# Reading an Interface: Mutations in a Minibinder Against an Isochorismatase Family Protein

The target is an isochorismatase family protein, possibly one domain of it.

Target sequence: MREKNIDTVVITGYMTQMCCDTTARQAMHPGFSVEFISDATGTLQISNEAGTVTAEELHRAILVTQAMRFSKVLTTEQWIKDLV

Starting minibinder, the first current lead: HHHHRILLLTVPSSSGGRNRLIVIFLYETPEGLPNQIRVLREEIRRLIAVARDAGVRDPEEQTRVPAAGDEAEDVRFRRLQIIRLVRLIRRHQ

Predicted starting complex, target first:
Amino acid sequence: MREKNIDTVVITGYMTQMCCDTTARQAMHPGFSVEFISDATGTLQISNEAGTVTAEELHRAILVTQAMRFSKVLTTEQWIKDLV
Amino acid sequence: HHHHRILLLTVPSSSGGRNRLIVIFLYETPEGLPNQIRVLREEIRRLIAVARDAGVRDPEEQTRVPAAGDEAEDVRFRRLQIIRLVRLIRRHQ
Repeated sequence: MREKNIDTVVITGYMTQMCCDTTARQAMHPGFSVEFISDATGTLQISNEAGTVTAEELHRAILVTQAMRFSKVLTTEQWIKDLV
Repeated sequence: HHHHRILLLTVPSSSGGRNRLIVIFLYETPEGLPNQIRVLREEIRRLIAVARDAGVRDPEEQTRVPAAGDEAEDVRFRRLQIIRLVRLIRRHQ
């Protein structure tokens, strides 16, 4: 238990695969619980020399990876329910 | 070019449950921002409103990431903010 009262980090905003993903992993490493809000995070279609992914494909891939090891993935509605 | 903001909100536990730090990554792009990003902003506003109704008080909620001249420097700066945030939480023990 932390004497400063913070034990959980909630991730929202954009982009899902960039700041959101990085911060979730950086918070998980020192032992914080991480809640990754699926409908309050998002990204854009990305194209580069490695290929093209749509925003939906990329967002879903990152959410799946987050849920695998790093964070609890939940919608805003689920988060609100858990807040009580 | 892009403007980046990070908002930090704390949600205290009312009954001994989890004490949450909400990290909100905001991203401004030139006019023409896709509609899915606009919808995301609405969900963030709703989440902030719910958090404030739960009694959030956070002196750091206006934390900003300065606009850097380089995308690589922007990414490094955001990582430093996260590291500093984690360090600040640990130092207040």

The structures here are computed, and every effect on binding is a structure prediction model's presumably reasonable guess, not a measurement.

## 1. R41Q and A54V

Both mutations sit on the binder's first helix. R41 only grazes the target's Y14, and A54 has no steady target contact. If a charge goes at one position and a little bulk arrives at the other, does the interface notice?

Result: the pair is predicted to be tolerated, with no real change, and the current lead stays. Neither Q41 nor V54 makes a steady target contact, so the model has little to reward or punish.

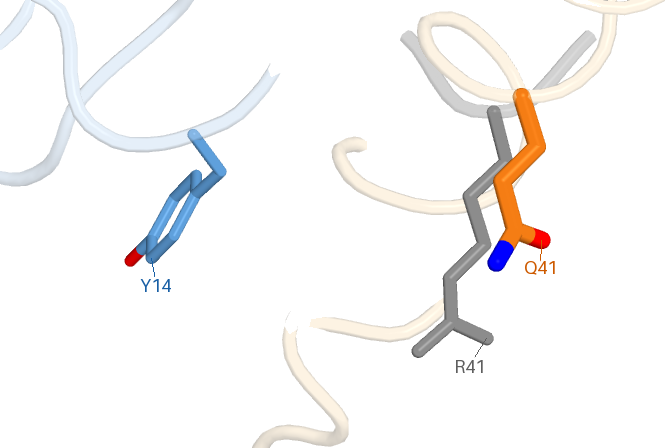
R41Q beside the target's Y14, with the old side chain gray, the new one orange and the target's residues blue. In every panel, a dashed line is a polar contact in that particular model; the text goes by what most predictions agree on, which may be fewer bonds.

## 2. P12R and E43I

P12 lies in a binder loop and touches nothing on the target. E43, on helix 1, packs against the target's D39 and A40, although E43 and D39 are both negative. What happens when the loop gains a positive charge and the helix swaps its acid for an oily side chain?

Result: the mutant is favored by the calculation and becomes the current lead, carrying both mutations. I43 still packs on D39 and A40, while R12 reaches the target's K4. Relief from the like charges at 43 is a plausible reason, but R12 arrives at the same time, so the credit is shared.

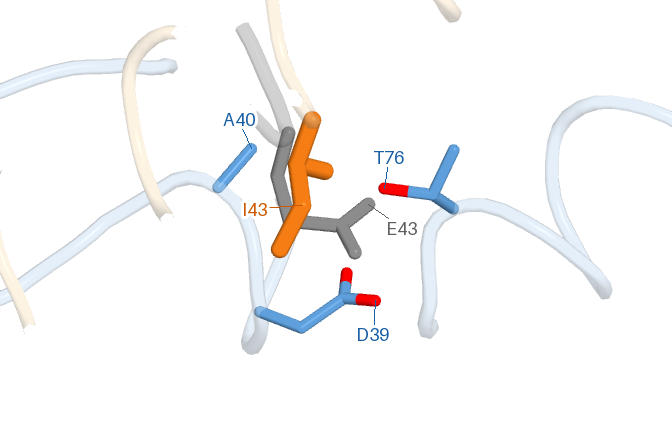
E43I with the target's D39, A40 and T76.

## 3. R20M and L21W

These neighbors are on the binder's second strand. R20 packs on the target's T8, V10, W79 and L83 and forms a salt bridge with E35. L21 packs on I6, while its backbone pairs with T8 and V10. Can methionine stand in for the arginine, and tryptophan for the leucine?

Result: predicted binding is weaker, and the current lead stays. M20 keeps T8, V10 and W79 but loses L83 and the salt bridge; W21 keeps its predecessor's contacts. The pose also shifts. The lost charge pairing with E35 is a likely contributor, though the two mutations are not separated.

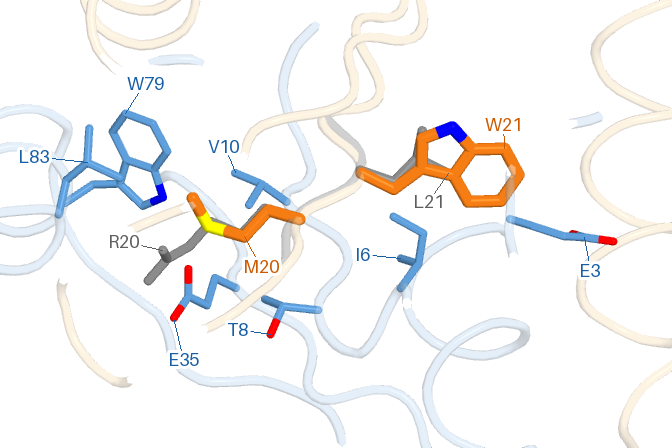
R20M and L21W among the target's E3, I6, T8, V10, E35, W79 and L83.

## 4. R18S and I22A

R18, in the loop before the second strand, hydrogen-bonds to the target's T8 and S33 and packs on T8. I22, on the strand, packs on V10 and W79. How much does the interface depend on the size of these two side chains?

Result: the mutant is predicted to be damaging, so the current lead stays. S18 bonds to D7 instead, and A22 just brushes V10. Nearby, N19 loses its hydrogen bonds to N5, D7 and T8, while V11 picks up W79 and L83. Both replacements are small, and lost reach probably matters, but the pair cannot say which one costs more.

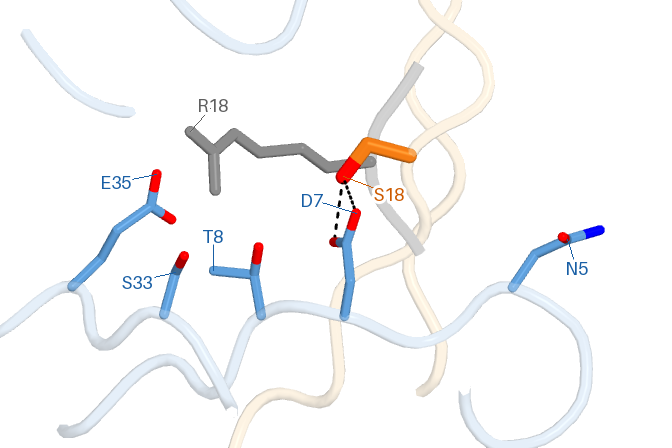
R18S with the target's N5, D7, T8, S33 and E35.

## 5. T10I and R79K

T10, on the binder's first strand, lightly touches the target's I6. R79, on its third helix, lightly touches N5. Does it help to make the first more oily and to trade one positive side chain for another?

Result: the calculation sees no meaningful difference, and the current lead stays. I10 now packs properly on I6, as two oily side chains might, while K79 has no steady contact. One firmer contact at this spot does not visibly improve the prediction.

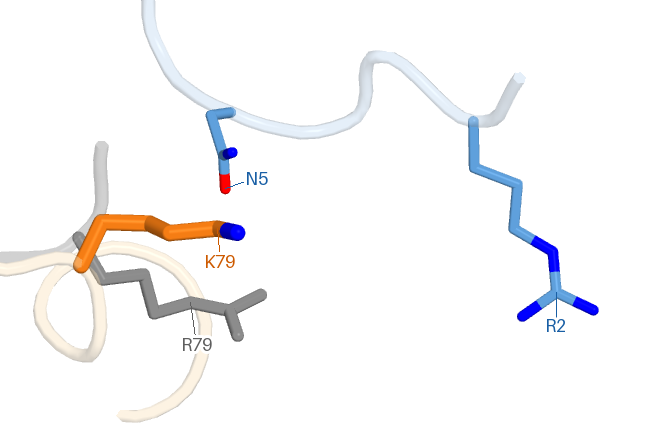
R79K near the target's R2 and N5.

## 6. R46P and R79T

R46 is on helix 1, where it forms a salt bridge with the target's E77. R79 again has only its slight touch on N5. What if the first becomes proline and the second a short, uncharged threonine?

Result: the mutant is disfavored by the calculation, and the current lead stays. P46 only skims I80, T79 touches nothing steadily, and the pose shifts. Contacts from P34 to L44, I37 to Y14 and L40 to A40 disappear. Proline generally fits poorly inside a helix, which may explain part of the loss.

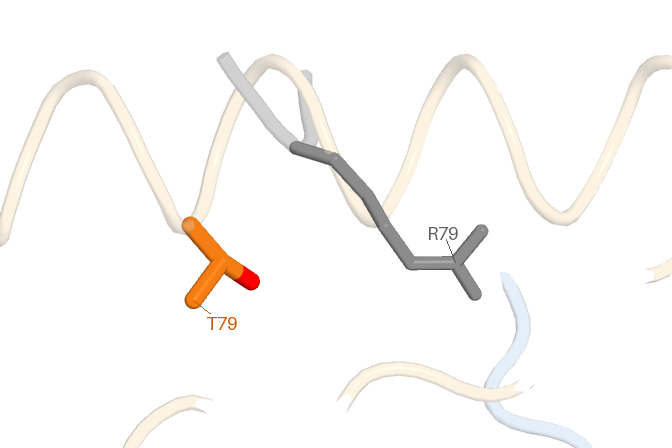
R79T, with the old binder laid onto the new pose and no target residue close enough to be drawn.

## 7. I82V and I89M

Both positions are on helix 3. I82 packs on the target's I6 and F32, and I89 packs on T23. Does the binder need these exact oily shapes?

Result: the pair is predicted to be tolerated, and the current lead stays. Yet V82 and M89 both lose their steady contacts, as do their neighbors Q81, from F32, and L88, from Q26. Helix 3's grip on the target seems to count for little in this prediction.

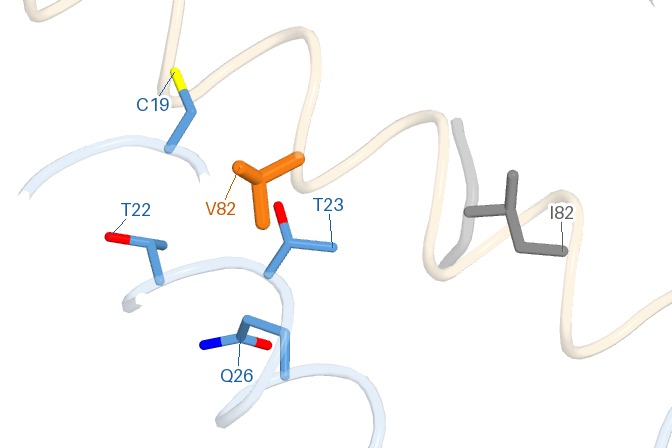
I82V with the target's C19, T22, T23 and Q26, the old binder laid onto the new pose.

## 8. V23M

V23 is in the middle of strand 2. Its backbone pairs with the target's V10 and T12, but its side chain has no listed contact. Would a longer side chain find something to hold?

Result: predicted binding is essentially unchanged, and the current lead stays. M23 does pack on V9 and T23, and the backbone pairing survives. The extra reach is accommodated without adding a visible advantage.

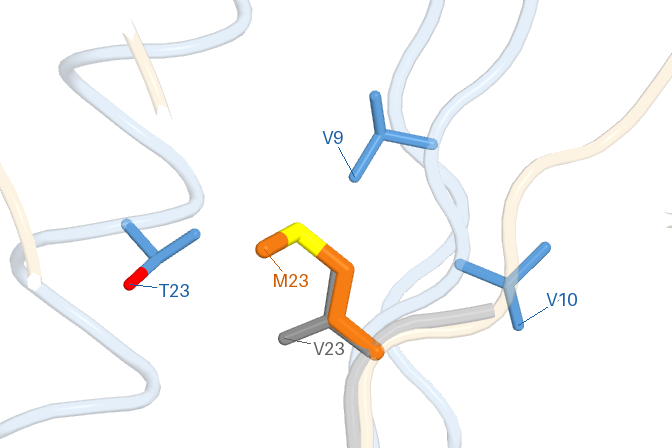
V23M beside the target's V9, V10 and T23.

## 9. R46I

Position 46 returns, this time alone. R46 has its salt bridge with the target's E77. Is that charge pairing worth more than an oily side chain at the same place on helix 1?

Result: the mutation is predicted to be advantageous, and the mutant becomes the current lead. I46 packs on I37, T76 and W79. The pose shifts, and the backbones of N35 and Q36 now hydrogen-bond to Y14, although R20 loses L83. An oily side chain beside I37 and W79 is a good chemical match, which likely outweighs the lost salt bridge.

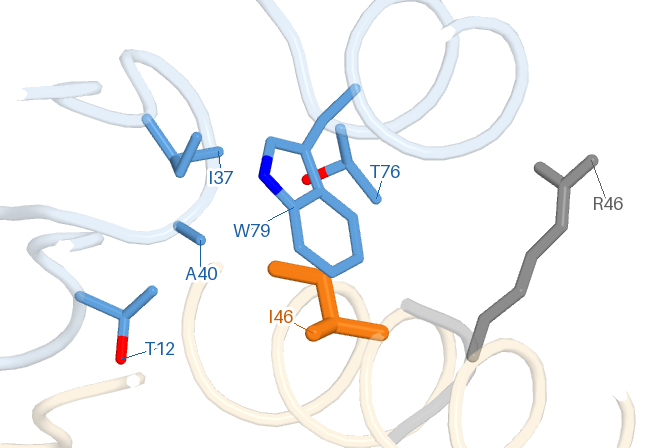
R46I with the target's T12, I37, A40, T76 and W79, the old binder laid onto the new pose.

## 10. I22F and V39S

I22 still packs on the target's V10 and W79. V39, on helix 1, packs on Y14, A40 and T41. Can the strand take an aromatic ring while the helix gives up an oily side chain for a small polar one?

Result: the pair is predicted to be severely damaging, and the current lead stays. F22 keeps both contacts, but S39 has none, and the pose shifts. The bonds from N35 and Q36 to Y14, and from R38 to D39, are lost. Serine's small, polar side chain is a poor substitute for valine's packing, though F22 may share the blame.

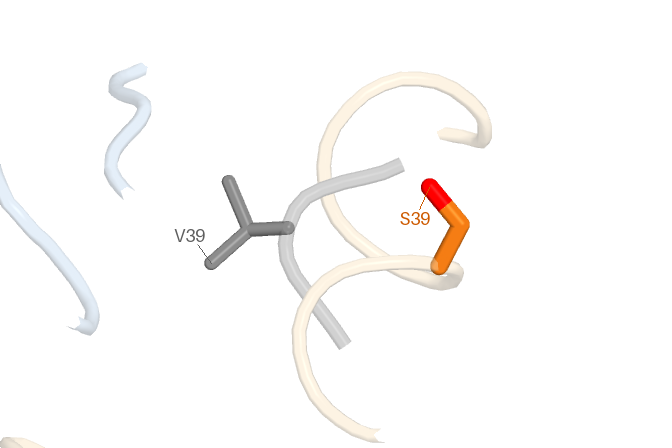
V39S, with the old binder laid onto the new pose and no target residue close enough to be drawn.

## 11. N35D

N35 is in the loop leading into helix 1. Its backbone hydrogen-bonds to the target's Y14. If only the side chain changes, and gains a negative charge, does the contact hold?

Result: the mutation is tolerated by the calculation, with no clear gain, and the current lead stays. D35 makes the same backbone bond, which does not rely on the side chain.

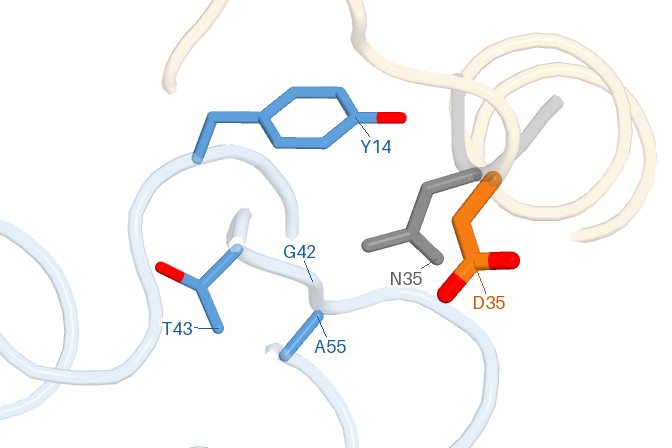
N35D with the target's Y14, G42, T43 and A55.

## 12. I46T

I46 packs on the target's I37, T76 and W79. Threonine is also branched, but smaller and more polar. Is the branched shape enough?

Result: predicted binding is weaker, and the current lead stays. T46 has no steady target contact, and the bonds from N35, Q36 and R38 to the target vanish too. R20 regains L83, but that does not rescue the mutant. The loss of oily surface is the likely reason.

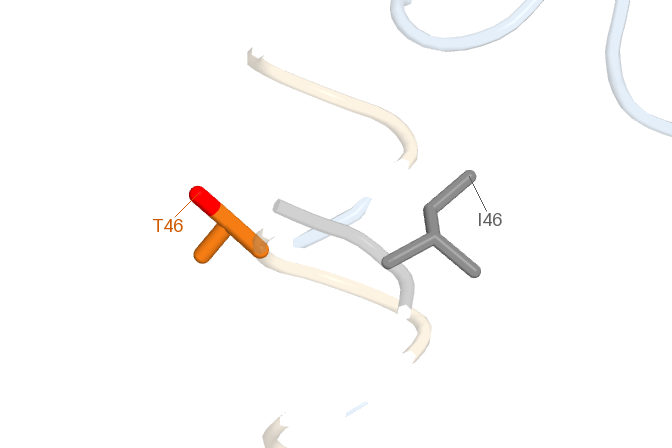
I46T, with the old binder laid onto the new pose and no target residue close enough to be drawn.

## 13. I22M and Q62N

I22 packs on the target's V10 and W79, while Q62, on helix 2, only grazes R2. Does a flexible oily side chain serve the strand as well as a branched one, with the helix 2 side chain shortened?

Result: the mutant comes out level with the current lead, which stays. M22 holds both V10 and W79; N62 touches nothing steadily. Methionine is still oily and long enough to reach, which fits the predicted tolerance.

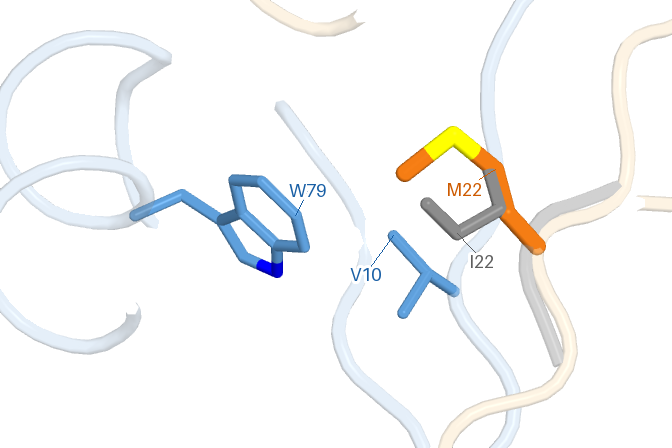
I22M between the target's V10 and W79.

## 14. R38D and V39N

On helix 1, the side chain of R38 hydrogen-bonds to the backbone of the target's D39, and V39 packs on Y14, A40 and T41. What follows if one becomes acidic and the other polar?

Result: the pair is disfavored by the calculation, and the current lead stays. Neither D38 nor N39 makes a steady target contact, and the pose shifts, losing the backbone bonds to Y14. Asparagine is a poor match for valine's oily packing, but the reversed charge at 38 could matter as well.

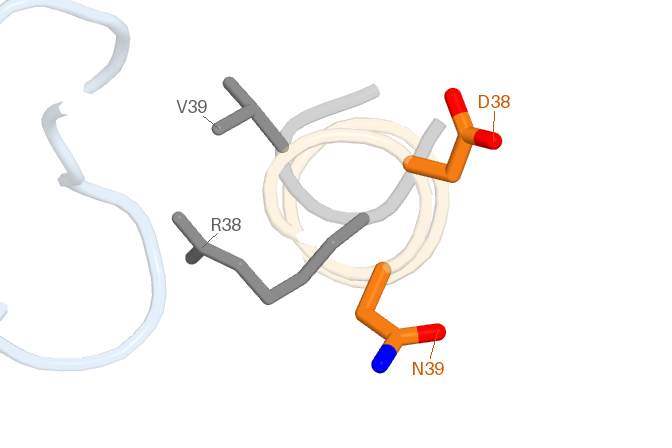
V39N and R38D, with the old binder laid onto the new pose and no target residue close enough to be drawn.

## 15. D53H and R78Y

D53, near the end of helix 1, packs on the target's L83. R78, on helix 3, packs on I6 and F32. Do a histidine and a tyrosine suit these places?

Result: predicted binding is much stronger, and the mutant becomes the current lead with both mutations. H53 still packs on L83, yet Y78 has no steady target contact, and Q81 and I82 lose theirs. The contacts do not explain so large a gain, nor which mutation earns it.

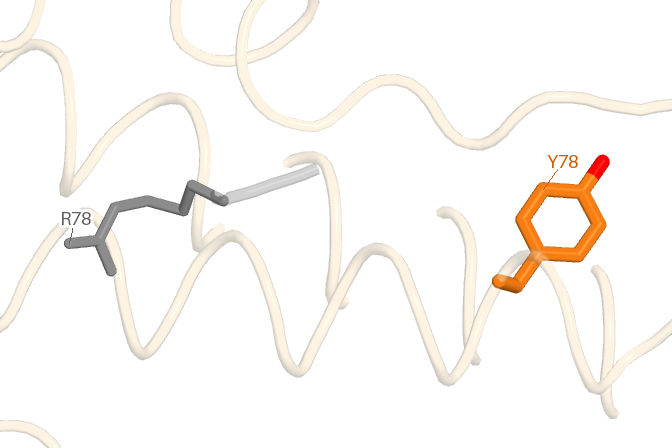
R78Y, with the old binder laid onto the new pose and no target residue close enough to be drawn.

## 16. F25H and E42A

F25, on strand 2, packs on the target's G13, Y14, C19, C20 and T23, and its backbone pairs with T12 and Y14. E42, on helix 1, packs on D39, A40 and T76, with its charge close to D39's. Can a polar ring replace the oily one while the acid is removed?

Result: the pair is predicted to be tolerated, and the current lead stays. H25 keeps the backbone pairing and some packing, and its side chain bonds to T23 and the backbone of C19. A42 keeps D39 and A40. New polar contacts may offset the lost packing.

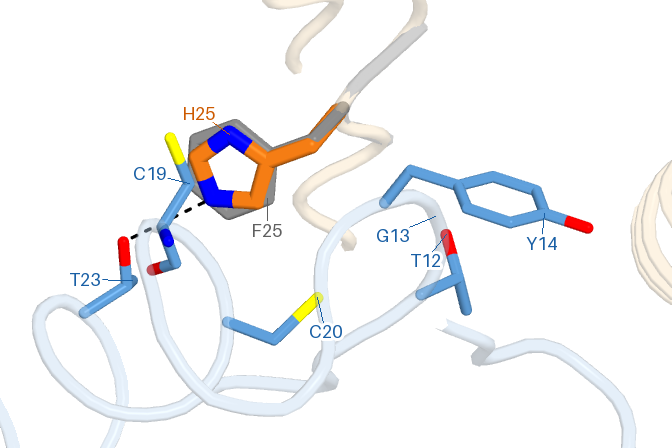
F25H with the target's T12, G13, Y14, C19, C20 and T23.

## 17. L40F

L40, on helix 1, has no steady target contact in the current lead. Would a larger aromatic side chain put the position to use?

Result: the mutation is predicted to be severely damaging, and the current lead stays. F40 does pack, on G13, Y14, A40 and T41, but the pose shifts. R18 loses T8, Q36 loses its packing on Y14, and V39 loses A40. The added bulk probably disturbs neighbors that already fit.

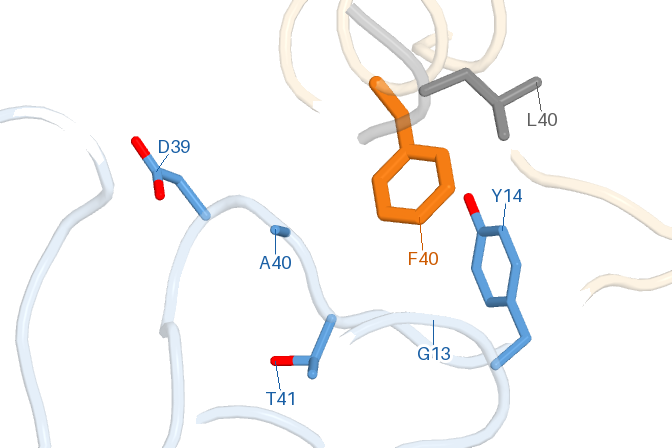
L40F with the target's G13, Y14, D39, A40 and T41.

## 18. Y27R and I46E

Y27, in the loop after strand 2, packs on the target's Y14 and M15. I46 packs on I37, T76 and W79. What happens when both positions become charged?

Result: predicted binding is far weaker, and the current lead stays. R27 keeps Y14 but not M15, while E46 has no steady target contact. The pose shifts, and V39 loses A40 and T41. A charged glutamate is a poor match for the oily surroundings of 46, though Y27R may add to the damage.

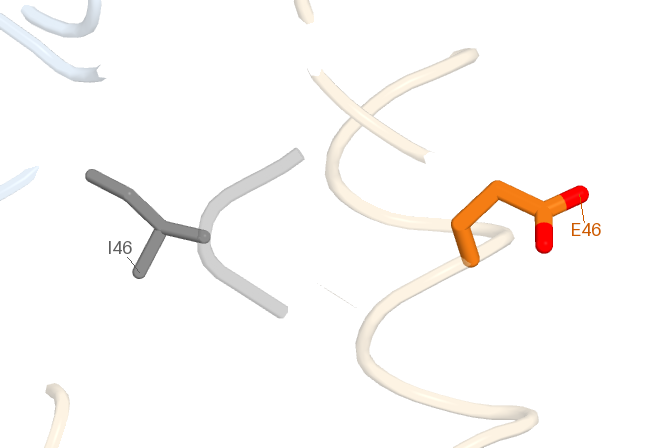
I46E, with the old binder laid onto the new pose and no target residue close enough to be drawn.

## The overall best

The best design is the current lead carrying P12R, E43I, R46I, D53H and R78Y. It is predicted to bind far better than the start, with a confidently modelled interface.

Final sequence: HHHHRILLLTVRSSSGGRNRLIVIFLYETPEGLPNQIRVLREIIRILIAVARHAGVRDPEEQTRVPAAGDEAEDVRFYRLQIIRLVRLIRRHQ

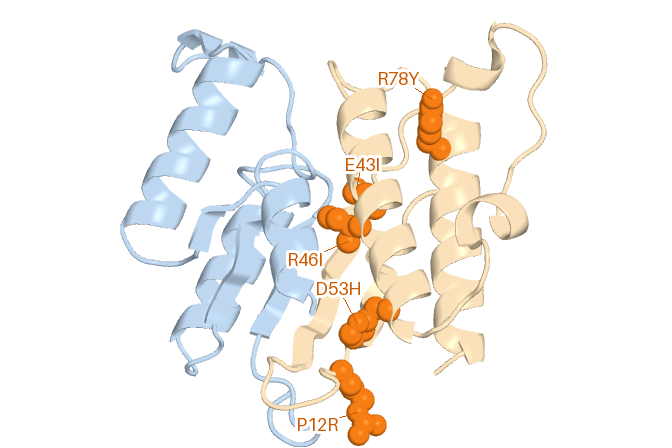
The whole final complex, with the target pale blue, the binder pale orange, and the side chains that differ from the start shown as orange spheres.

## What this target wants from a binder

The predictions favor two surfaces working together. On strand 2, the backbones of binder residues 19, 21, 23 and 25 pair with the target's edge from D7 to Y14. Position 20 is best left as arginine, which packs and also pairs with E35. Position 22 wants an oily side chain that reaches V10 and W79: methionine is tolerated, while alanine and phenylalanine appear only in losing pairs. Position 25 accepts phenylalanine or, alongside E42A, histidine.

On helix 1, position 46 gives the clearest lesson. Isoleucine, against I37, T76 and W79, is favored over arginine and threonine in single mutations, and proline and glutamate fall in losing pairs. Valine at 39 looks worth keeping, since serine and asparagine both appear in losing pairs. Isoleucine at 43 avoids placing another acid near D39, though its benefit is not separated from P12R. Leucine at 40 should not be enlarged to phenylalanine.

Helix 3 tolerates small changes, and the large gain with D53H and R78Y remains unexplained. The broader caution is that a new contact is not automatically an improvement: M23 adds contacts without a predicted gain, and F40 adds them at a heavy predicted cost.